Reading the interface of a minibinder against an Acinetobacter antitoxin domain

The starting design is a helical minibinder of 82 residues that rests its second and third helices, and the end of its chain, against a patch of helix and loop on the target. That target is an antitoxin Xre/MbcA/ParS toxin-binding domain-containing protein from Acinetobacter.

Target sequence: MDRSVILAKAVLKTGAILGIELDQLARVLGVDYTTILQLTALNPDSKQGEHAIILIRIFRLLYELNGGDMQWIRLYMNSPNHSTGGIPLQQIQQEIGLIKVLESLERISPK

Starting binder sequence: LREMVEEVFERAGPENEEDDESFAEFVLSFLAPHLRRYKRQFGEQFAKNFVNLLIREFRELRRKGFSREEAKEKIRKIYENR

Backbone model:
Amino acid sequence: MDRSVILAKAVLKTGAILGIELDQLARVLGVDYTTILQLTALNPDSKQGEHAIILIRIFRLLYELNGGDMQWIRLYMNSPNHSTGGIPLQQIQQEIGLIKVLESLERISPK
Amino acid sequence: LREMVEEVFERAGPENEEDDESFAEFVLSFLAPHLRRYKRQFGEQFAKNFVNLLIREFRELRRKGFSREEAKEKIRKIYENR
């Protein structure tokens, strides 16, 4: 399967697992809402692809942090967080916030 | 920490006084290290939201017919190695 098709499928699954609505996921990736509705492939080397890879890594770090409890992961995304300076679900919808959330999780995750 | 947990139970509203007292003791004894870590890592509001999630999970298990101890044990298993 093509890497671009794999990435598109992975980020759509990740968004659904994290409880991210499609309009929010479009903002995370930096694409139009109509693009997200018909997303079948996503170039890993594009800016949108880089955002998708970051979001998938955020999910992986959250999964590793709490043993895969999906309710806990969604709680993290929706709760005010003093280490990121906001609510992660809102923050990831802007590039600066997406990076802040990733860096916060990398600081507390096991090496 | 006790004050924070009691506040969360008040905001969740009463459902069964004996269940609530039993679960509050469980949270303060077994999950206190998790609550302290989450408060340190993410802040007090996150820790409060976590307690509220646990209250909802416990109450749901009780409504399904699990005993207090069965419900606590299910929750314990989720967190005992983290």
């Amino acid at each position: 399967m093509d890497r671009s098709v794999i990435l598109a499928k992975a980020v759509l699954k990740t968004g659904a697992i994290l409880g991210i609505e499609l309009d929010q996921l479009a903002r995370v990736l930096g694409v139009d809402y109509t693009t997200i509705l018909q997303l079948t492939a996503l170039n890993p080397d594009s800016k949108q692809g880089e955002h998708a890879i970051i979001l998938i890594r955020i999910f992986r770090l959250l999964y590793e942090l709490n043993g895969g409890d999906m309710q806990w992961i969604r709680l993290y995304m929706n709760s005010p967080n003093h280490s990121t300076g906001g609510i992660p679900l809102q923050q990831i919808q802007q590039e600066i916030g997406l990076i802040k959330v990733l860096e916060s999780l990398e600081r507390i995750s096991p090496k | 920490l006790r004050e924070m947990v009691e506040e969360v139970f008040e905001r969740a509203g009463p459902e069964n006084e004996e269940d609530d007292e039993s679960f509050a003791e469980f949270v303060l004894s077994f999950l206190a290290p998790h609550l302290r870590r989450y408060k340190r890592q993410f802040g007090e509001q996150f820790a409060k939201n976590f307690v509220n999630l646990l209250i909802r999970e416990f109450r749901e298990l009780r409504r399904k017919g699990f005993s207090r101890e069965e419900a606590k044990e299910k929750i314990r298993k989720i967190y005992e190695n983290r």

At the centre, binder residues Y38, F42, F46 and F50 gather around target W72, with F46 and F50 also covering target L75. On one flank, binder N49 hydrogen-bonds to target S79. On the other, binder E57, Y79 and R82 hydrogen-bond to target Q71, D69 and N66, respectively.

Every structure here, and every gain or loss in binding, is computed rather than measured. Each mutant is made from the best design so far, called the reference, and compared with it. All edits are in the binder.

How would you classify the predicted effect of F46Y with L53A on affinity: enhancing, neutral or detrimental?

Result: Strongly detrimental. On helix 3, binder F46 lies against target W72, L75, Y76 and S79, while binder L53 meets target Q71. The mutant cannot be placed reliably on the target. The added hydroxyl may fit poorly, or alanine may leave a gap, but this pair cannot separate the two.

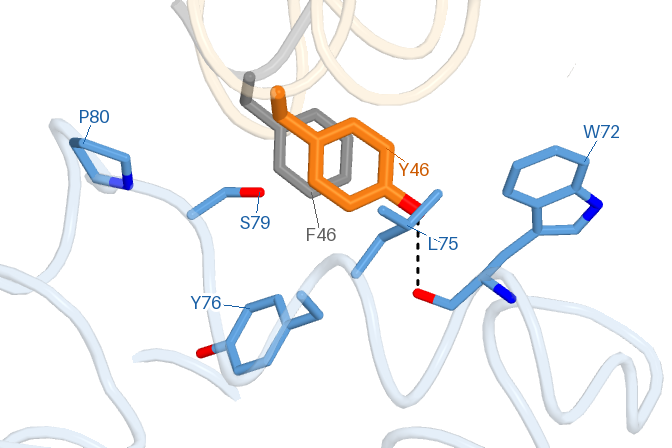
F46Y beside target W72, L75, Y76 and S79, with the old side chain in gray, the new one in orange and target residues in blue. The close-ups each come from a single predicted structure, whose polar contacts are dashed; some don't hold up in repeat predictions, and the text doesn't count them.

What is your verdict on F50Q: a help, a hindrance or neither for predicted binding?

Result: A major hindrance. Binder F50, on helix 3, covers target W72 and L75, and with glutamine no convincing bound arrangement emerges. A polar amide is probably a poor substitute for a ring against these hydrophobic side chains.

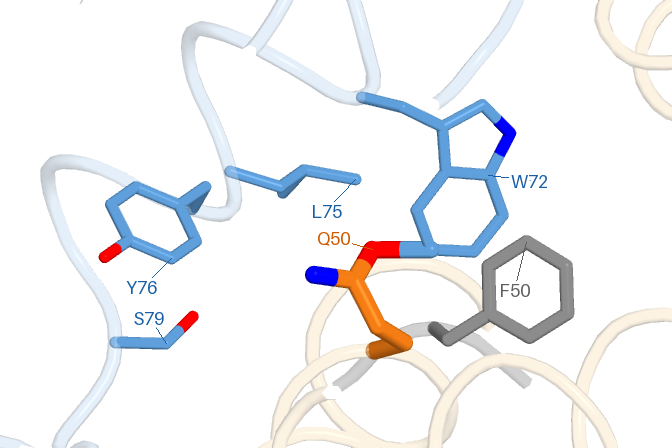
F50Q with target W72, L75, Y76 and S79.

How should the mutant carrying F42Y and I78T rank against the reference in predicted binding?

Result: Above the reference, so both edits carry forward. On helix 2, binder Y42 keeps the phenylalanine's packing against target W72, Y76, N81 and I108, and its backbone still bonds to that of target H82. Binder position 78, on helix 4, only grazes target D69 before and after. These unchanged contacts do not explain the gain, and neither edit can claim it alone.

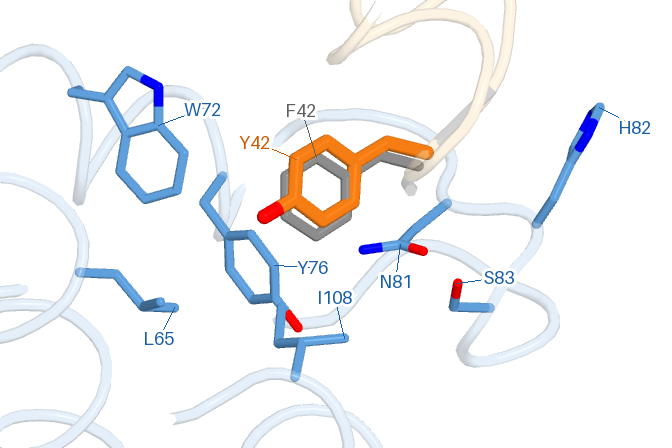
F42Y among target W72, Y76, N81, H82 and I108.

Is the mutant with Y38L and F50M predicted to hold the target more tightly?

Result: Seemingly not; its modelled grip loosens sharply. Binder Y38, on helix 2, both packs against and hydrogen-bonds to target W72, which binder F50 also touches. The mutant has no dependable placement. Leucine cannot make a side-chain hydrogen bond, and removing both rings plausibly leaves the tryptophan poorly covered.

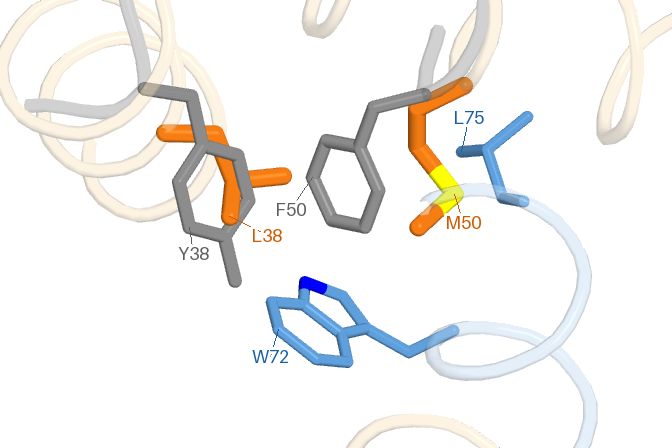
F50M and Y38L beside target W72 and L75.

Is the computed effect of R82K on affinity enhancing, neutral or detrimental?

Result: Detrimental. In the current reference, the binder's terminal R82 bonds to the backbone of target N66, lies against target N66 and D69, and forms a salt bridge with the latter. Lysine keeps the N66 contacts but loses D69. Positive charge alone seems insufficient; arginine's broad guanidinium group may be what reaches both partners.

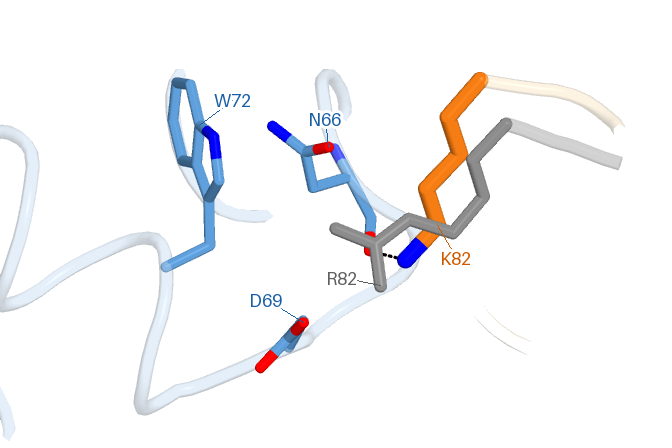
R82K with target N66, D69 and W72.

Would you call Y38K a help, a hindrance or neither for modelled binding?

Result: A severe hindrance. Lysine replaces the binder ring that packs and hydrogen-bonds with target W72, and the complex becomes uncertain. This single edit suggests that Y38 matters in its own right, perhaps because tyrosine supplies a flat surface and a polar tip together.

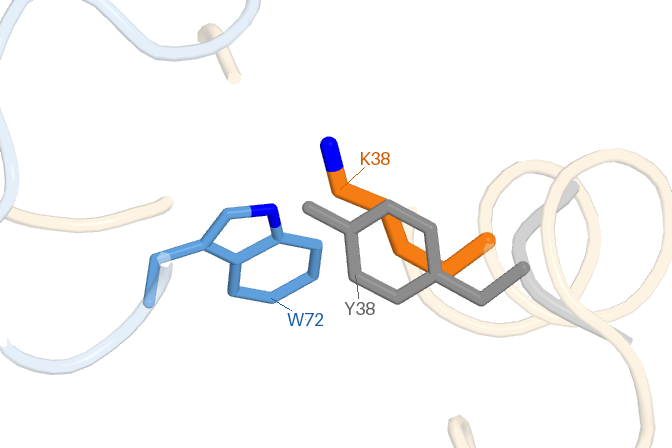
Y38K next to target W72.

Where should N49A rank against the reference in predicted binding?

Result: Far below it. Binder N49, on helix 3, hydrogen-bonds to target S79, whereas alanine merely brushes target L75 and S79. The binder still finds a position on the target, so the missing bond to the loop is a likely cause of the drop.

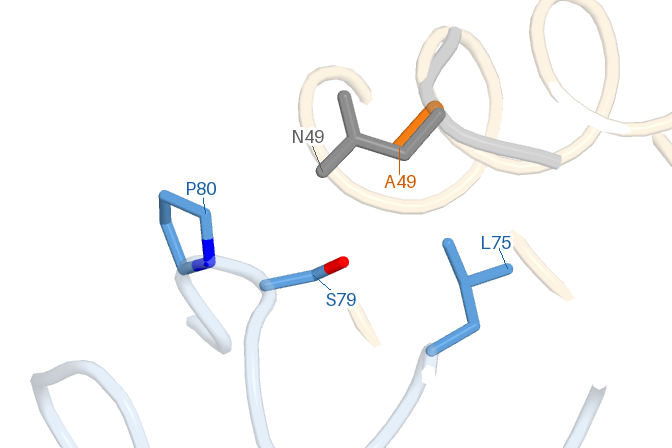
N49A near target L75, S79 and P80.

Would you expect Y38L with F46A to tighten the binder's hold?

Result: Seemingly not; the predicted hold is much weaker. The edits remove the binder's Y38 bond to target W72 and its F46 ring against target W72, L75, Y76 and S79. No trustworthy complex results, presumably because so much central packing is gone, though each edit's share is unknown.

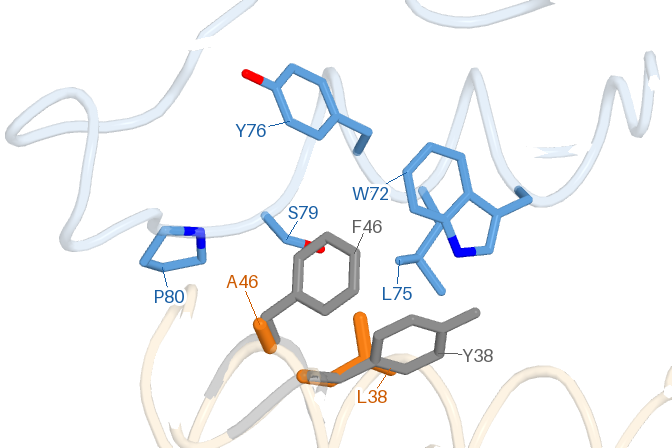
F46A and Y38L laid onto the earlier design's pose, with target W72, L75, Y76 and S79.

How would you classify Y42R with E57A for predicted affinity: enhancing, neutral or detrimental?

Result: Highly detrimental. Binder Y42 sits among target W72, Y76, N81 and I108, while binder E57, on helix 3, hardly reaches target Q71 in this reference. The mutant's placement is unresolved. A charge in the ring's largely hydrophobic site is the likelier culprit, but it is not tested alone.

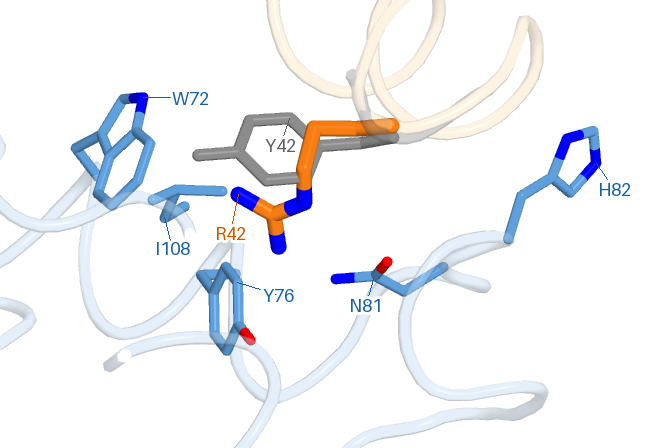
Y42R overlaid on the earlier design's pose, among target W72, Y76, N81, H82 and I108.

Could you give a verdict on N49F: a help, a hindrance or neither for computed binding?

Result: A large hindrance. Phenylalanine cannot reproduce the hydrogen bond from binder N49 to target S79, and no reliable binding mode appears. Since small and large nonpolar replacements both fare badly, the position seems to call for a compact polar group.

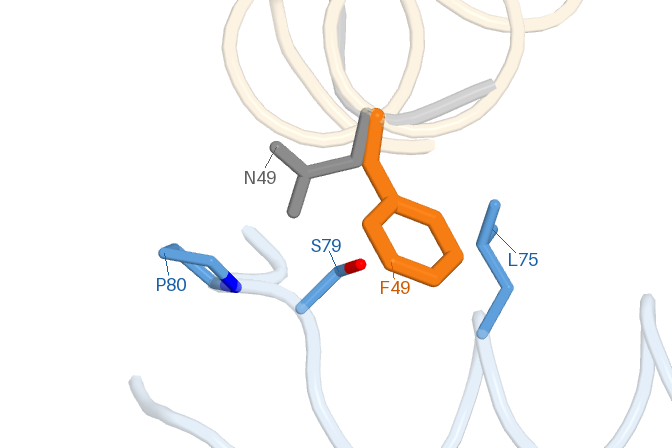
N49F set onto the earlier design's pose, near target L75, S79 and P80.

How should F46I with E57K be ranked against the reference in modelled binding?

Result: Far below the reference. The mutant has no well-defined seat on the target. Branched isoleucine may be unable to span target W72, L75, Y76 and S79 as binder F46 does. The charge reversal near target Q71 cannot be judged separately.

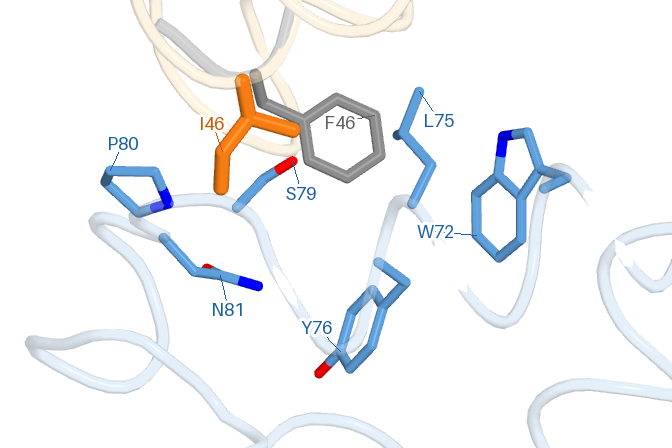
F46I laid onto the earlier design's pose, with target W72, L75, Y76 and S79.

Does the mutant with F50W and R82H grip the target more tightly in the prediction?

Result: Seemingly not; its computed grip slackens greatly. No credible complex is found. Tryptophan may be too bulky where binder F50 meets target W72 and L75, and histidine may be too short to replace binder R82 at target N66 and D69. Either could account for the loss.

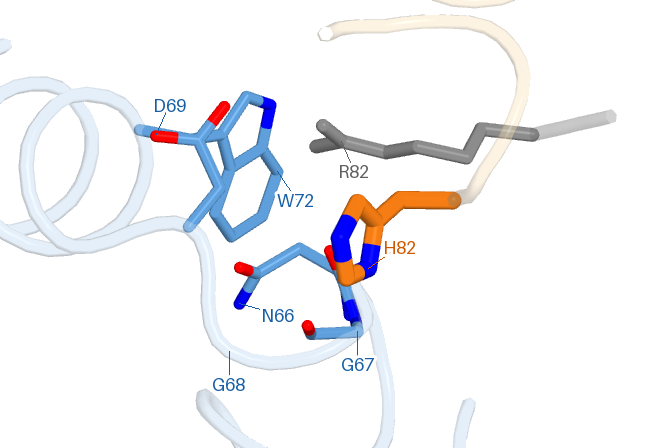
R82H overlaid on the earlier design's pose, beside target N66, D69 and W72.

Is Q41N with Q45M enhancing, neutral or detrimental for predicted affinity?

Result: Detrimental. On helix 2, binder N41 retains the glutamine's backbone hydrogen bond with target S83 and adds packing against target I108. On helix 3, binder M45 touches target P80 as glutamine does. Binder K39 even gains a backbone hydrogen bond with target H82. The contacts leave the decline unexplained, and show that extra contacts need not mean a better design.

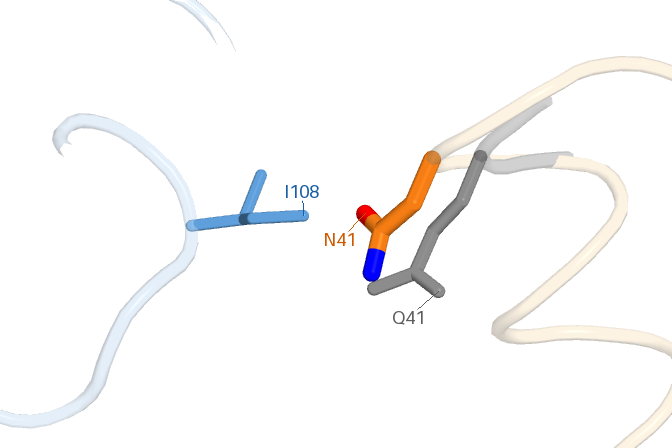
Q41N beside target I108.

What do you make of F50L: a help, a hindrance or neither for predicted binding?

Result: A hindrance. Binder L50 still meets target L75 but loses target W72. The penalty is smaller than with glutamine, which suggests that hydrophobicity does part of the job here and the phenyl ring's shape and reach do the rest.

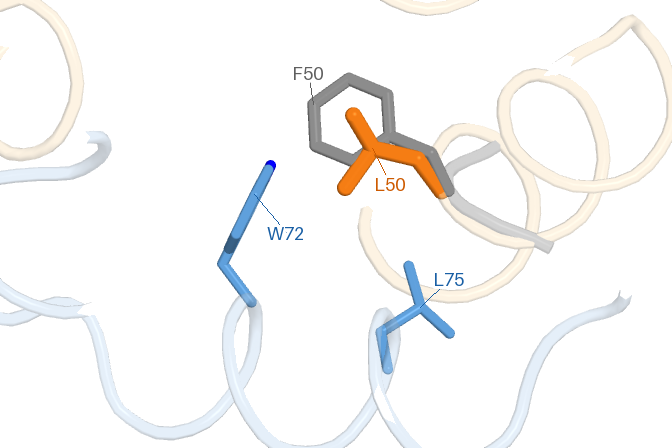
F50L with target W72 and L75.

Where would you rank F46H with R82W against the reference in computed binding?

Result: A long way below it. Histidine brings polarity to the binder's contact with target W72, L75 and Y76, while tryptophan removes the charge that pairs with target D69. The bound geometry becomes unreliable, and both changes may contribute.

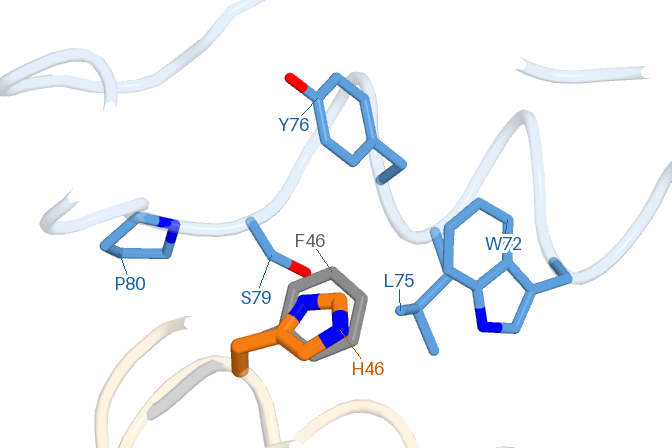
F46H set onto the earlier design's pose, among target W72, L75, Y76 and S79.

Is Y42E with K48A expected to give a tighter hold on the target?

Result: Seemingly not; the expected hold is far looser. The mutant cannot be positioned with any certainty. Binder K48, on helix 3, has no consistent target partner, so suspicion falls mainly, without proof, on trading the Y42 ring for a carboxylate beside target W72, Y76 and I108.

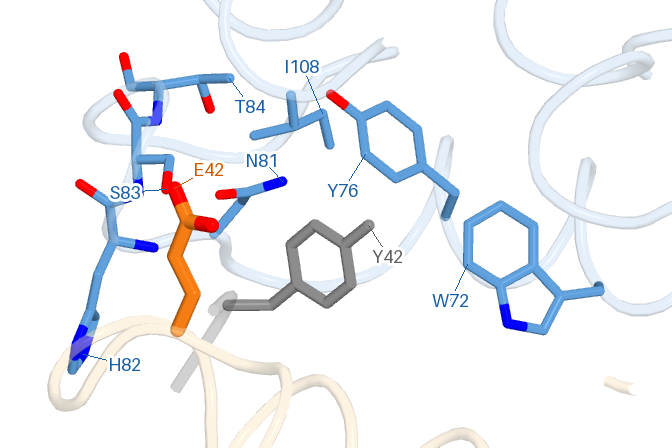
Y42E laid onto the earlier design's pose, with target W72, Y76, N81, H82 and I108.

How would you classify the modelled effect of E57R on affinity: enhancing, neutral or detrimental?

Result: Enhancing, and E57R joins F42Y and I78T in the reference. Where glutamate only skims target Q71, binder R57 packs against it, hydrogen-bonds to it and forms a salt bridge with target D69. A long, positive side chain appears to suit this acidic edge. The gain comes even though binder Y42 loses its packing with target W72, and binder F50 with target L75.

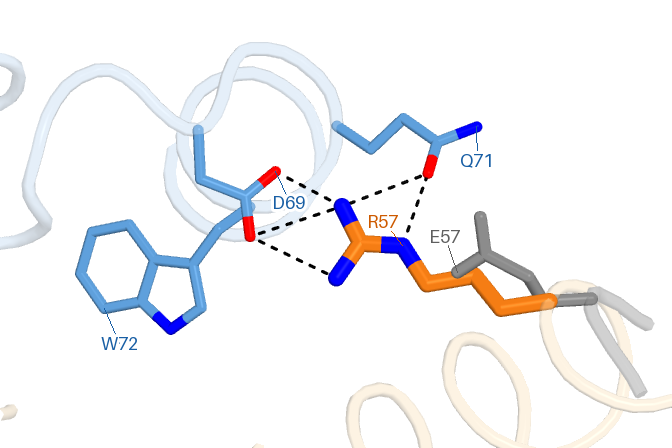
E57R with target D69, Q71 and W72.

What is your verdict on F46Y alone: a help, a hindrance or neither for predicted binding?

Result: A major hindrance. With binder L53 intact this time, the complex is still poorly defined. One added hydroxyl is enough, suggesting that the site formed by target W72, L75, Y76 and S79 lacks either room or a bonding partner for it.

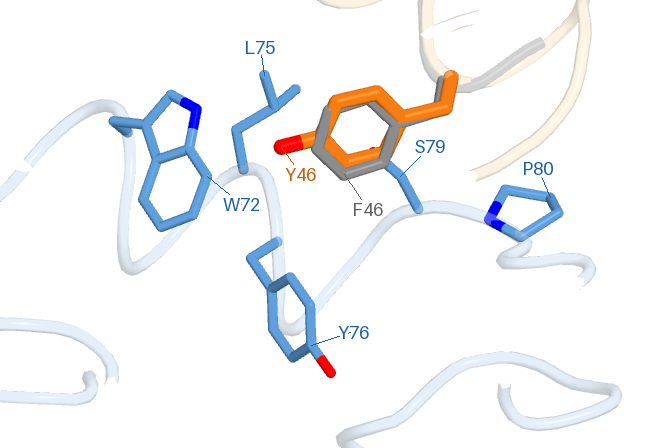
F46Y among target W72, L75, Y76, S79 and P80.

How should L53H with R57H rank against the reference in predicted binding?

Result: Far below the reference. Binder H53 keeps the leucine's contacts with target Q71 and L75, but binder H57 lets go of target D69 and Q71. Elsewhere, binder Y42 regains target W72 and binder N49 loses its packing against target L75. The lost arginine contacts probably matter, though a polar ring at position 53 may also cost something.

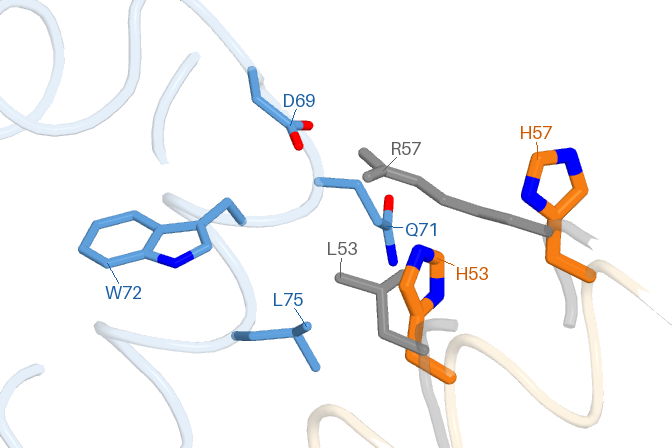
L53H and R57H beside target D69, Q71, W72 and L75.

The best design overall carries F42Y, I78T and E57R. It is predicted to bind far better than the start, and its interface is modelled with confidence.

Final binder sequence: LREMVEEVFERAGPENEEDDESFAEFVLSFLAPHLRRYKRQYGEQFAKNFVNLLIRRFRELRRKGFSREEAKEKIRKTYENR

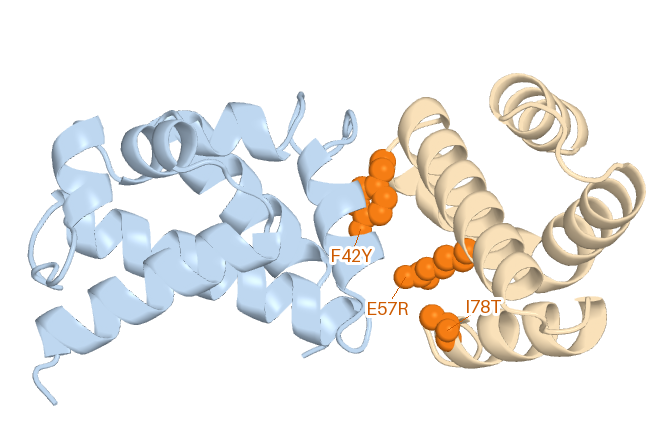
The whole final complex, with the target in pale blue, the binder in pale orange and the side chains changed by F42Y, E57R and I78T as orange spheres.

For this target, the predictions favor an aromatic centre over its W72, L75 and Y76. On the binder, that means tyrosine at 38 to pack and hydrogen-bond, and phenylalanine at 46 and 50. Binder position 42 suits an aromatic ring against target Y76, N81 and I108, with its backbone bonded to target H82. Leucine at binder position 53 extends the packing to target Q71, although it is never varied alone.

Around that centre, the predictions favor specific polar partners: binder N49 for target S79, and binder R57 and R82 for target D69, which the unvaried binder Y79 also bonds. They argue against putting charged or polar side chains in place of the central rings, adding a hydroxyl at 46, making 49 nonpolar, or swapping the terminal arginine for lysine.